Designing a minibinder for a Moritella viscosa polyketide cyclase/dehydrase

The target sequence, which may be one domain of the full protein: MMEIKTEINIGASVKDVWKVFTDLNGHAEWNPFLTEINGSLNVGKAVDITVKLEGRKPEIAKVILKELKHEKEAVFLMNKWPLIKGRHYFRLESTSDNETKFIHGEVFTGLIPFFAGAKLYPLFHSAFESMNLALKNRIE

The starting binder, 63 residues long: MKKEKFPIYKNGRLRIIELIEEDGKYKIVVTIFDKKGNVLQRITIEFDDGKIAKEVVKSIIKQ

The two are predicted to dock like this:
């Protein structure tokens, strides 16, 4: 098991951050990591996400929206067991009226993270960092 | 608890990488600072295997 958890403070309300984050079509405009998101935010339904990692060609991941708590949390599951499972989560915590802690993480399990995690981990770390900063810059 | 700390600069920003071992678990904490010295981002990585954690620290340092 390998977990990456990132956090960034964004100088905006949870309402404003959530509005930008859940505008799925808008990700193609600002998000360097999830460069296209096709689907809808309906729990139990699939969403197709184009994932871009540095030095690699974009790949489409089909994920299931597992949890959606308005202005608080979204959780997506990717399951290609036994090779890899990913629980990709996004949380918003209000730290003041105009400040949000955006929490962005993923739990990886399976053969790929077990054998190749040290190789793949820096790519996901960089991608999460870049996405978080791009979101902050989009809103602020 | 064992803790190792590695300051680095990348893209004009200070990053502090901490490798923490506690109760057989390994955690990497990366704190990224903005140019004013405030925390910009924090990344926490957890592993079940310390060999992998040390390899990941080396990768982060090298970029």
């Amino acid at each position: 098991m390998m977990e990456i958890k990132t956090e960034i403070n964004i100088g905006a309300s949870v309402k404003d951050v959530w509005k930008v984050f859940t505008d799925l079509n808008g990700h193609a405009e600002w998000n360097p990591f999830l460069t296209e998101i096709n689907g809808s935010l309906n729990v139990g339904k699939a969403v197709d996400i184009t994932v871009k990692l540095e030095g690699r060609k974009p790949e489409i991941a089909k994920v299931i929206l597992k949890e959606l708590k308005h202005e608080k949390e979204a959780v997506f599951l990717m399951n290609k067991w036994p090779l890899i499972k990913g629980r990709h989560y996004f949380r918003l915590e209000s730290t003041s009226d105009n400040e949000t802690k955006f929490i962005h993480g993923e739990v990886f399990t399976g053969l790929i993270p077990f054998f190749a995690g040290a190789k793949l981990y820096p790519l996901f770390h960089s991608a999460f960092e870049s996405m978080n900063l791009a979101l902050k810059n989009r809103i602020e | 608890m064992k803790k190792e700390k590695f300051p680095i600069y990348k893209n004009g920003r200070l990053r502090i990488i901490e490798l923490i071992e506690e109760d057989g678990k390994y955690k990497i904490v990366v704190t990224i600072f903005d140019k004013k010295g405030n925390v910009l981002q924090r990344i926490t990585i957890e592993f079940d295997d310390g060999k992998i954690a040390k390899e990941v620290v080396k990768s982060i340092i090298k970029q």

The site combined the target's N-terminal strand, M2 to N9, with a helical surface running from P113 to K136. The binder's fourth strand lay alongside the target strand, with R42, T44 and E46 making backbone hydrogen bonds to target E7, K5 and E3. The intervening side chains and the binder's helix mostly faced the target's helical surface.

All structures and effects described here were computed, with predicted complexes judged at the interface, and none was measured. Each round made substitutions in the best design so far, called the parent.

Round 1. L40→W and I52→F were made together. L40, on the binder's fourth strand, rested against target L133 and K136, while I52, in its helix, only grazed F114 and A118. Predicted affinity decreased. F52 settled against G117 and A118, but W40 kept only L133, and binder Q41 lost its hydrogen bond to the E129 backbone. The bulky tryptophan may have disturbed its neighbour, though either substitution could have been responsible.

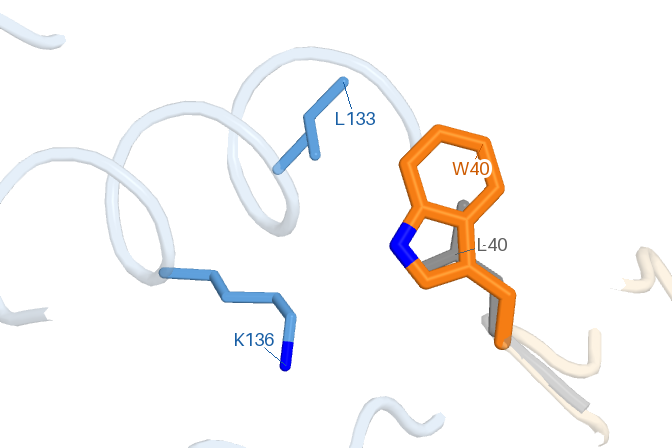
L40→W beside target L133 and K136, with the old side chain in gray, the new one in orange and target residues in blue. In every panel, a dashed line is a polar contact in that particular model; the description keeps to bonds found in a majority of the models.

Round 2. E55→V replaced a glutamate in the binder's helix that lay against target A118. The variant was far less likely to bind, by the model, which found no convincing way to place it. Valine is short and branched and tends to suit helices poorly, but one lost contact does not explain so large an effect.

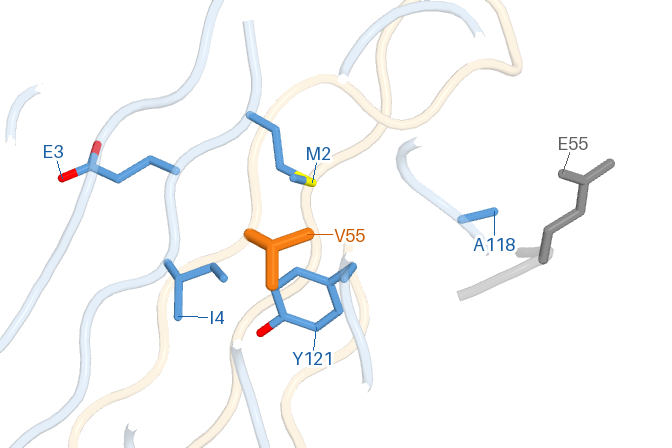
E55→V overlaid on the parent's pose, near target M2, I4, A118 and Y121.

Round 3. Q41→I was paired with I52→R. Q41, on the fourth strand, touched target I8 and hydrogen-bonded to N132 and the E129 backbone, while I52 was barely in contact. The pair was expected to hurt. I41 fitted against I8, E129 and L133, and R52 bonded to the backbone of P113 and F114. Isoleucine's side chain cannot form hydrogen bonds, and these gains may not have made up for losing the glutamine's.

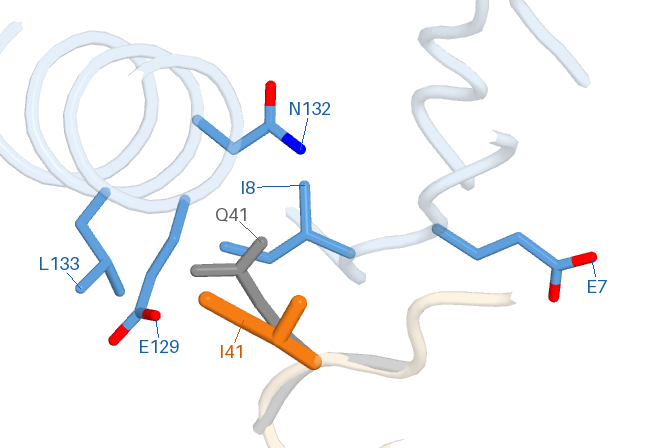
Q41→I among target I8, E129, N132 and L133.

Round 4. E46→H came with D49→N. E46 paired with the backbone of target E3, which brought their negative charges close, and D49 sat in a loop with no lasting target contact. Predicted affinity increased, and this design became the parent. H46 kept the backbone bond without the repulsion, while N49 just brushed F114. Relief of the charge clash was a plausible reason, although both substitutions removed an acid and neither was tested alone.

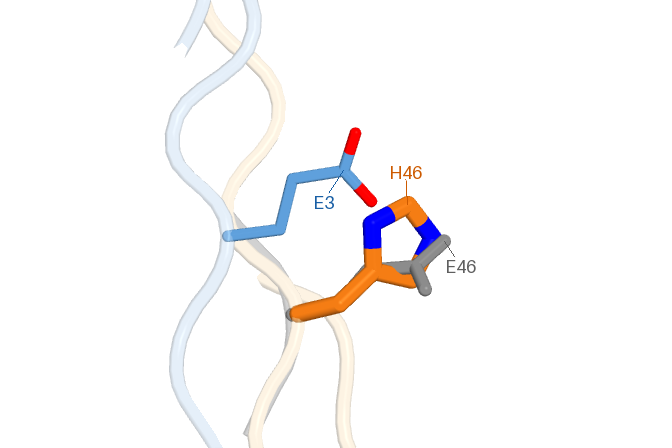
E46→H opposite target E3.

Round 5. R42→I and S59→H altered the binder's strand and helix. R42 made a backbone bond with target E7, and S59 lay just within reach of A118 and P122. Predicted affinity was essentially unchanged, so the parent stayed. I42 retained the bond and leaned on E7, and H59 met P122. Strand pairing uses main-chain atoms, which probably explains why so different a side chain was tolerated at 42.

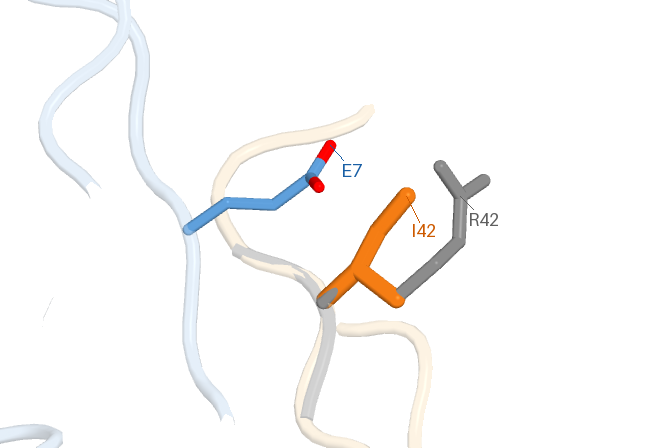
R42→I opposite target E7.

Round 6. I32→L and F47→Y were the substitutions. I32, on the binder's third strand, touched target E129, and F47, on the fourth, touched M2. By the model, the result was less likely to bind. Both contacts survived, and Y47 added a hydrogen bond to the G117 backbone, so the contacts offered no explanation for the decline.

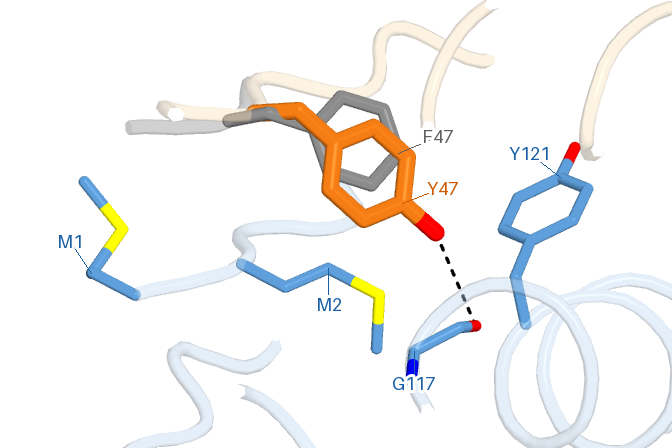
F47→Y near target M2, G117 and Y121.

Round 7. H46→Y and F47→M changed adjacent strand positions. H46 was backbone-bonded to target E3, and F47 rested on M2. Together they were expected to help, and both were carried forward. Y46 added side-chain packing against E3, M47 reached Y121 as well as M2, and binder I52 closed onto A118. Tyrosine's broad ring and methionine's flexibility may each have improved the fit, but their shares could not be separated.

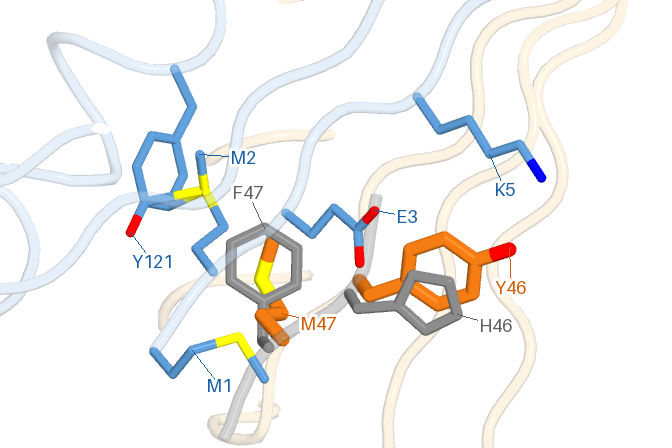
H46→Y and F47→M with target M2, E3, K5 and Y121.

Round 8. E55→V was tried on the new parent, where the helix glutamate still touched target A118. Predicted affinity fell steeply, and again no reliable pose emerged. The repeat suggested a problem with this exchange itself, which the intervening substitutions had not relieved.

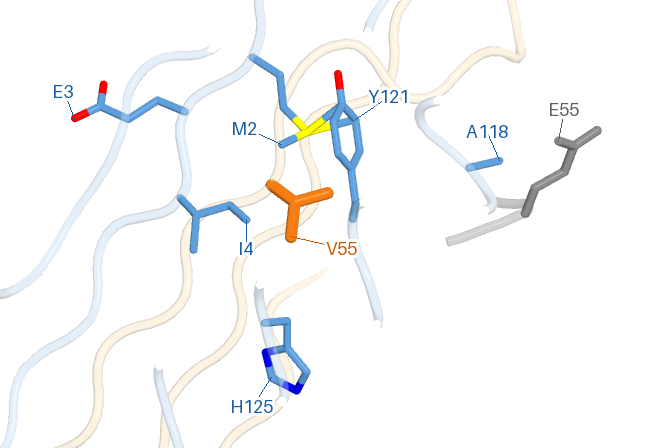
E55→V superimposed on the parent's pose, near target I4, A118, Y121 and H125.

Round 9. Q41→E swapped an amide for an acid of nearly the same shape. Q41 nestled against target I8, E129 and N132, hydrogen-bonding to N132 and the E129 backbone. This lone substitution was expected to hurt badly. E41 kept the N132 bond but lost the backbone one and placed a negative charge beside E129. Binder L40, M47 and I52 also lost contacts. Repulsion and the missing hydrogen-bond donor were the likely causes.

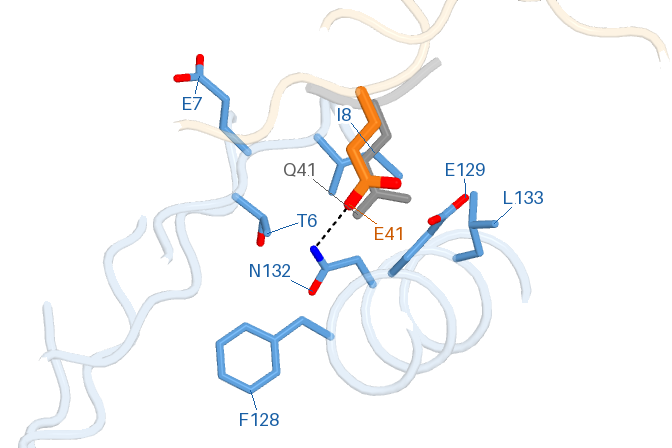
Q41→E among target I8, E129, N132 and L133.

Round 10. L40→F enlarged the strand residue that, in this parent, touched target K136. The model rated the variant less likely to bind. F40 reached I8, L133 and K136, so wider contact did not mean a better prediction. Together with the tryptophan in round 1, this suggested that aromatic rings fit here less well than leucine, though the contacts did not show why.

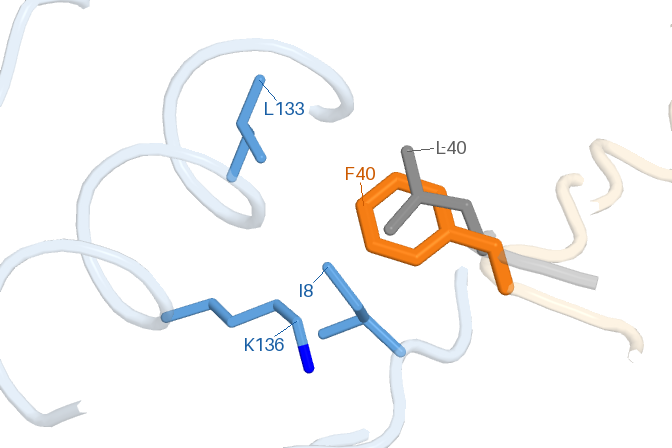
F40 from the L40→F substitution, beside target I8, L133 and K136.

Round 11. Q41→N accompanied Q63→Y. Q41 made its hydrogen bonds to target E129 and N132, and Q63, at the binder's C-terminus, bonded to the P122 backbone. Predicted affinity decreased sharply. N41 only skimmed its surroundings, and Y63 traded its bond for packing against L123. Asparagine has glutamine's amide but is one carbon shorter, so it probably could not reach, although the tyrosine may have shared the blame.

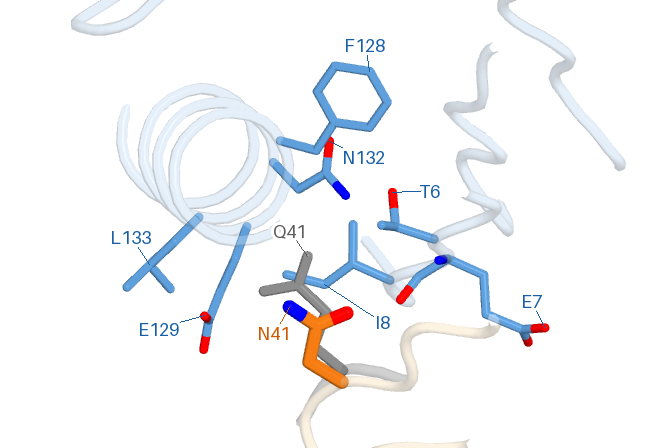
Q41→N near target E7, I8, E129 and N132.

Round 12. I45→M and V56→M put methionine in both strand and helix. I45 touched target M2 and I4, and V56 touched A118 and Y121. The design was about as likely to bind as its parent, by the model, and was not kept. M45 met I4 and H125, while M56 met Y121 and P122. The flexible hydrophobic side chains seemed to exchange one set of neighbours for a comparable one.

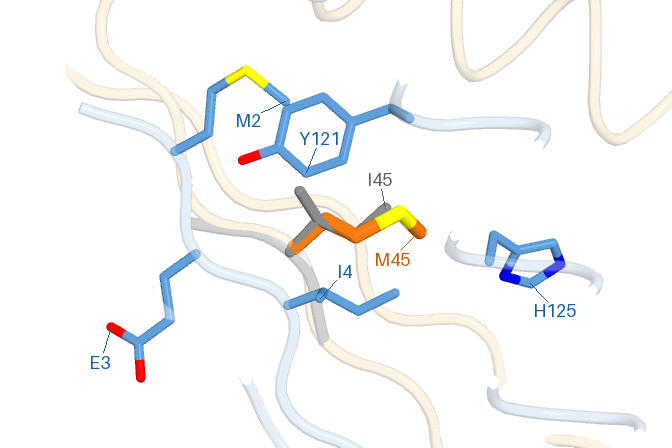
I45→M among target M2, I4, Y121 and H125.

Round 13. I60→W placed a large ring where the binder's helix rested on target H125. The substitution was expected to hurt. W60 touched both Y121 and H125, but binder M47 lost Y121 and S59 lost P122. The tryptophan may have won its extra contact by crowding out existing ones.

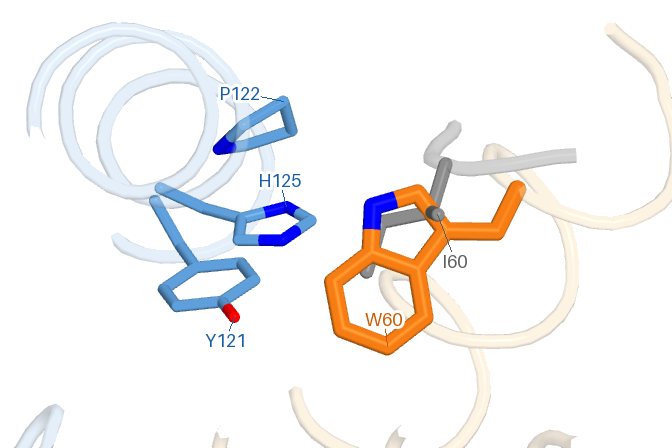
I60→W beside target Y121, P122 and H125.

Round 14. V56→D put a charge on the helix where valine had packed against target A118 and Y121. Binding became far less likely, by the model, and the complex could not be placed with confidence. Methionine had been tolerated here, so the likely problem was burying a carboxylate against a largely nonpolar surface.

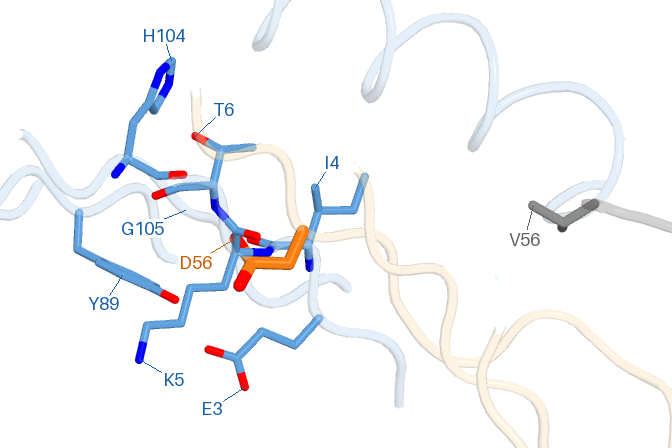
V56→D laid onto the parent's pose, with target E3, I4, K5, T6, Y89 and H104.

Round 15. V30→T was combined with Q41→E. V30, on the binder's third strand, touched target H125, and Q41 bonded to E129 and N132. There was a large drop in predicted affinity, with no dependable pose. Q41→E had already been very damaging alone, so little could be concluded about the threonine.

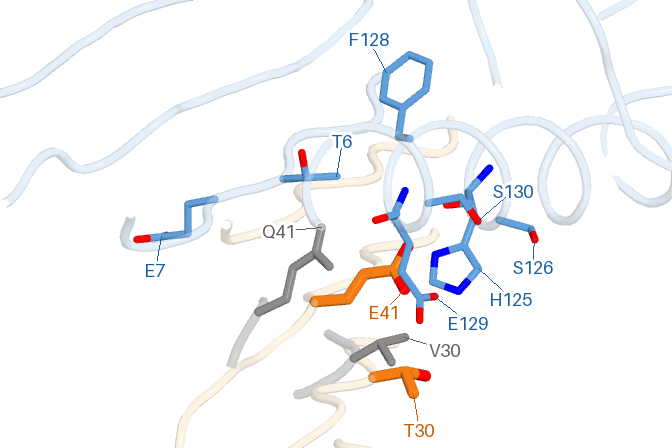
Q41→E and V30→T overlaid on the parent's pose, near target H125, F128 and E129.

Round 16. Y46→L and M47→I revisited the end of the fourth strand. Y46 packed against and backbone-bonded to target E3, while M47 touched M2 and Y121. The pair was expected to make little difference, and the parent was retained. L46 kept only the backbone bond and I47 kept only M2, while binder D48 gained packing and a backbone bond with M1. That gain may have offset the losses.

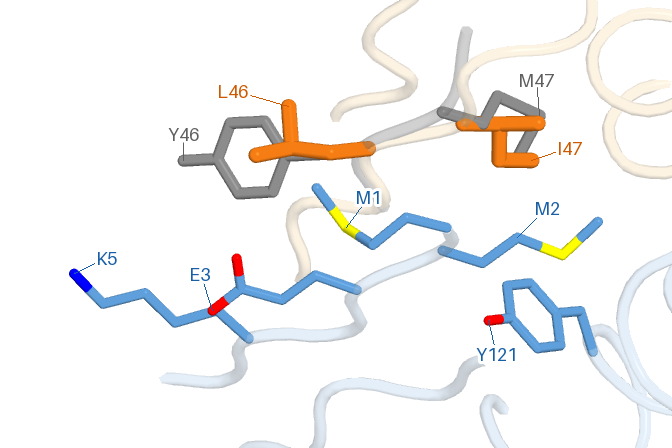
Y46→L and M47→I with target M1, M2, E3 and Y121.

Round 17. Q41→V and Y46→E changed opposite ends of the fourth strand, where Q41 bonded to target E129 and N132 and Y46 lay on E3. The variant was much less likely to bind, by the model. V41 touched I8 and L133 without hydrogen bonding, and E46 restored the like-charge clash with E3. Both probably contributed, in unknown proportions.

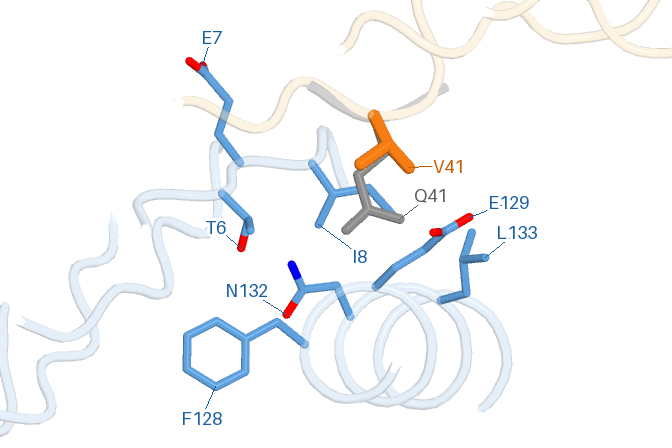
Q41→V among target I8, E129, N132 and L133.

Round 18. V57→Y changed a residue in the binder's helix that had no steady contact with the target. Predicted affinity increased, and the substitution was kept. Y57 made no steady contact either, but binder I43 gained packing against E129 and Q63 gained a hydrogen bond to S126. The effect was presumably indirect, perhaps a small shift in how the helix sat.

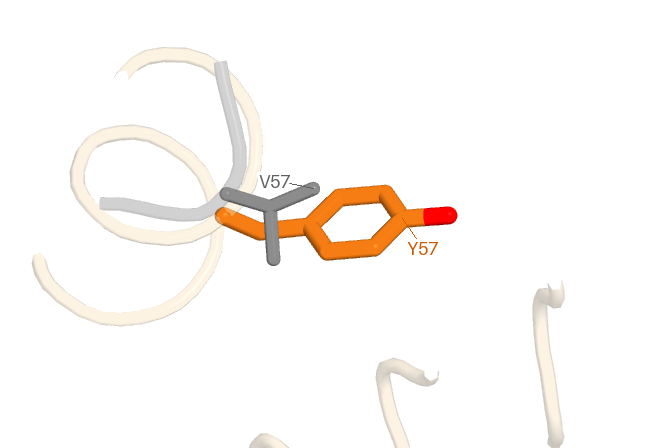
V57→Y, with no target residue close enough to be drawn.

The round 18 design was the best overall, with a confidently modelled interface and much higher predicted affinity than the start. It carried E46→Y, F47→M, D49→N and V57→Y.

Its sequence: MKKEKFPIYKNGRLRIIELIEEDGKYKIVVTIFDKKGNVLQRITIYMDNGKIAKEVYKSIIKQ

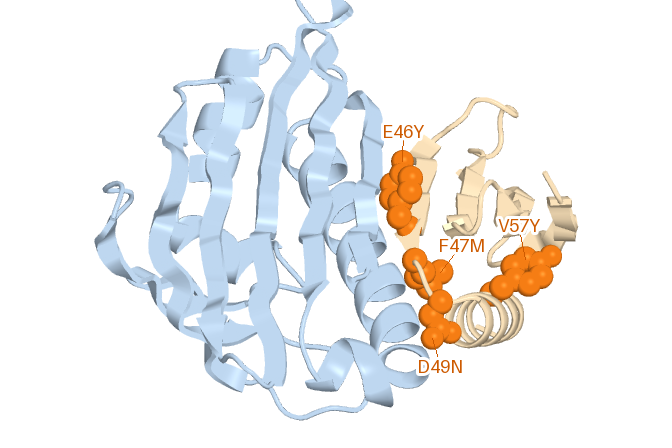
The final complex, with the target in pale blue, the binder in pale orange and side chains that differ from the start as orange spheres.

For this target, the predictions favored a binder strand paired with target E3, K5 and E7 through positions 46, 44 and 42, with an uncharged residue at 46 rather than an acid facing E3. They favored glutamine at 41, long enough to hydrogen-bond to N132 and the E129 backbone. Every design that replaced it fared worse. Binder R15 supplied a salt bridge to E129, though it was never varied.

Around these polar contacts, the model preferred moderately sized hydrophobic side chains: leucine at 40 against target L133 and K136, residues 43, 45 and 47 against T6, I4 and M2, and helix positions 56 and 60 against A118, Y121 and H125. It also favored glutamate over valine at 55, and tyrosine over valine at 57, away from the interface. The main things to avoid, by these predictions, were acids at 41 or 56, aromatic rings at 40 and tryptophan at 60.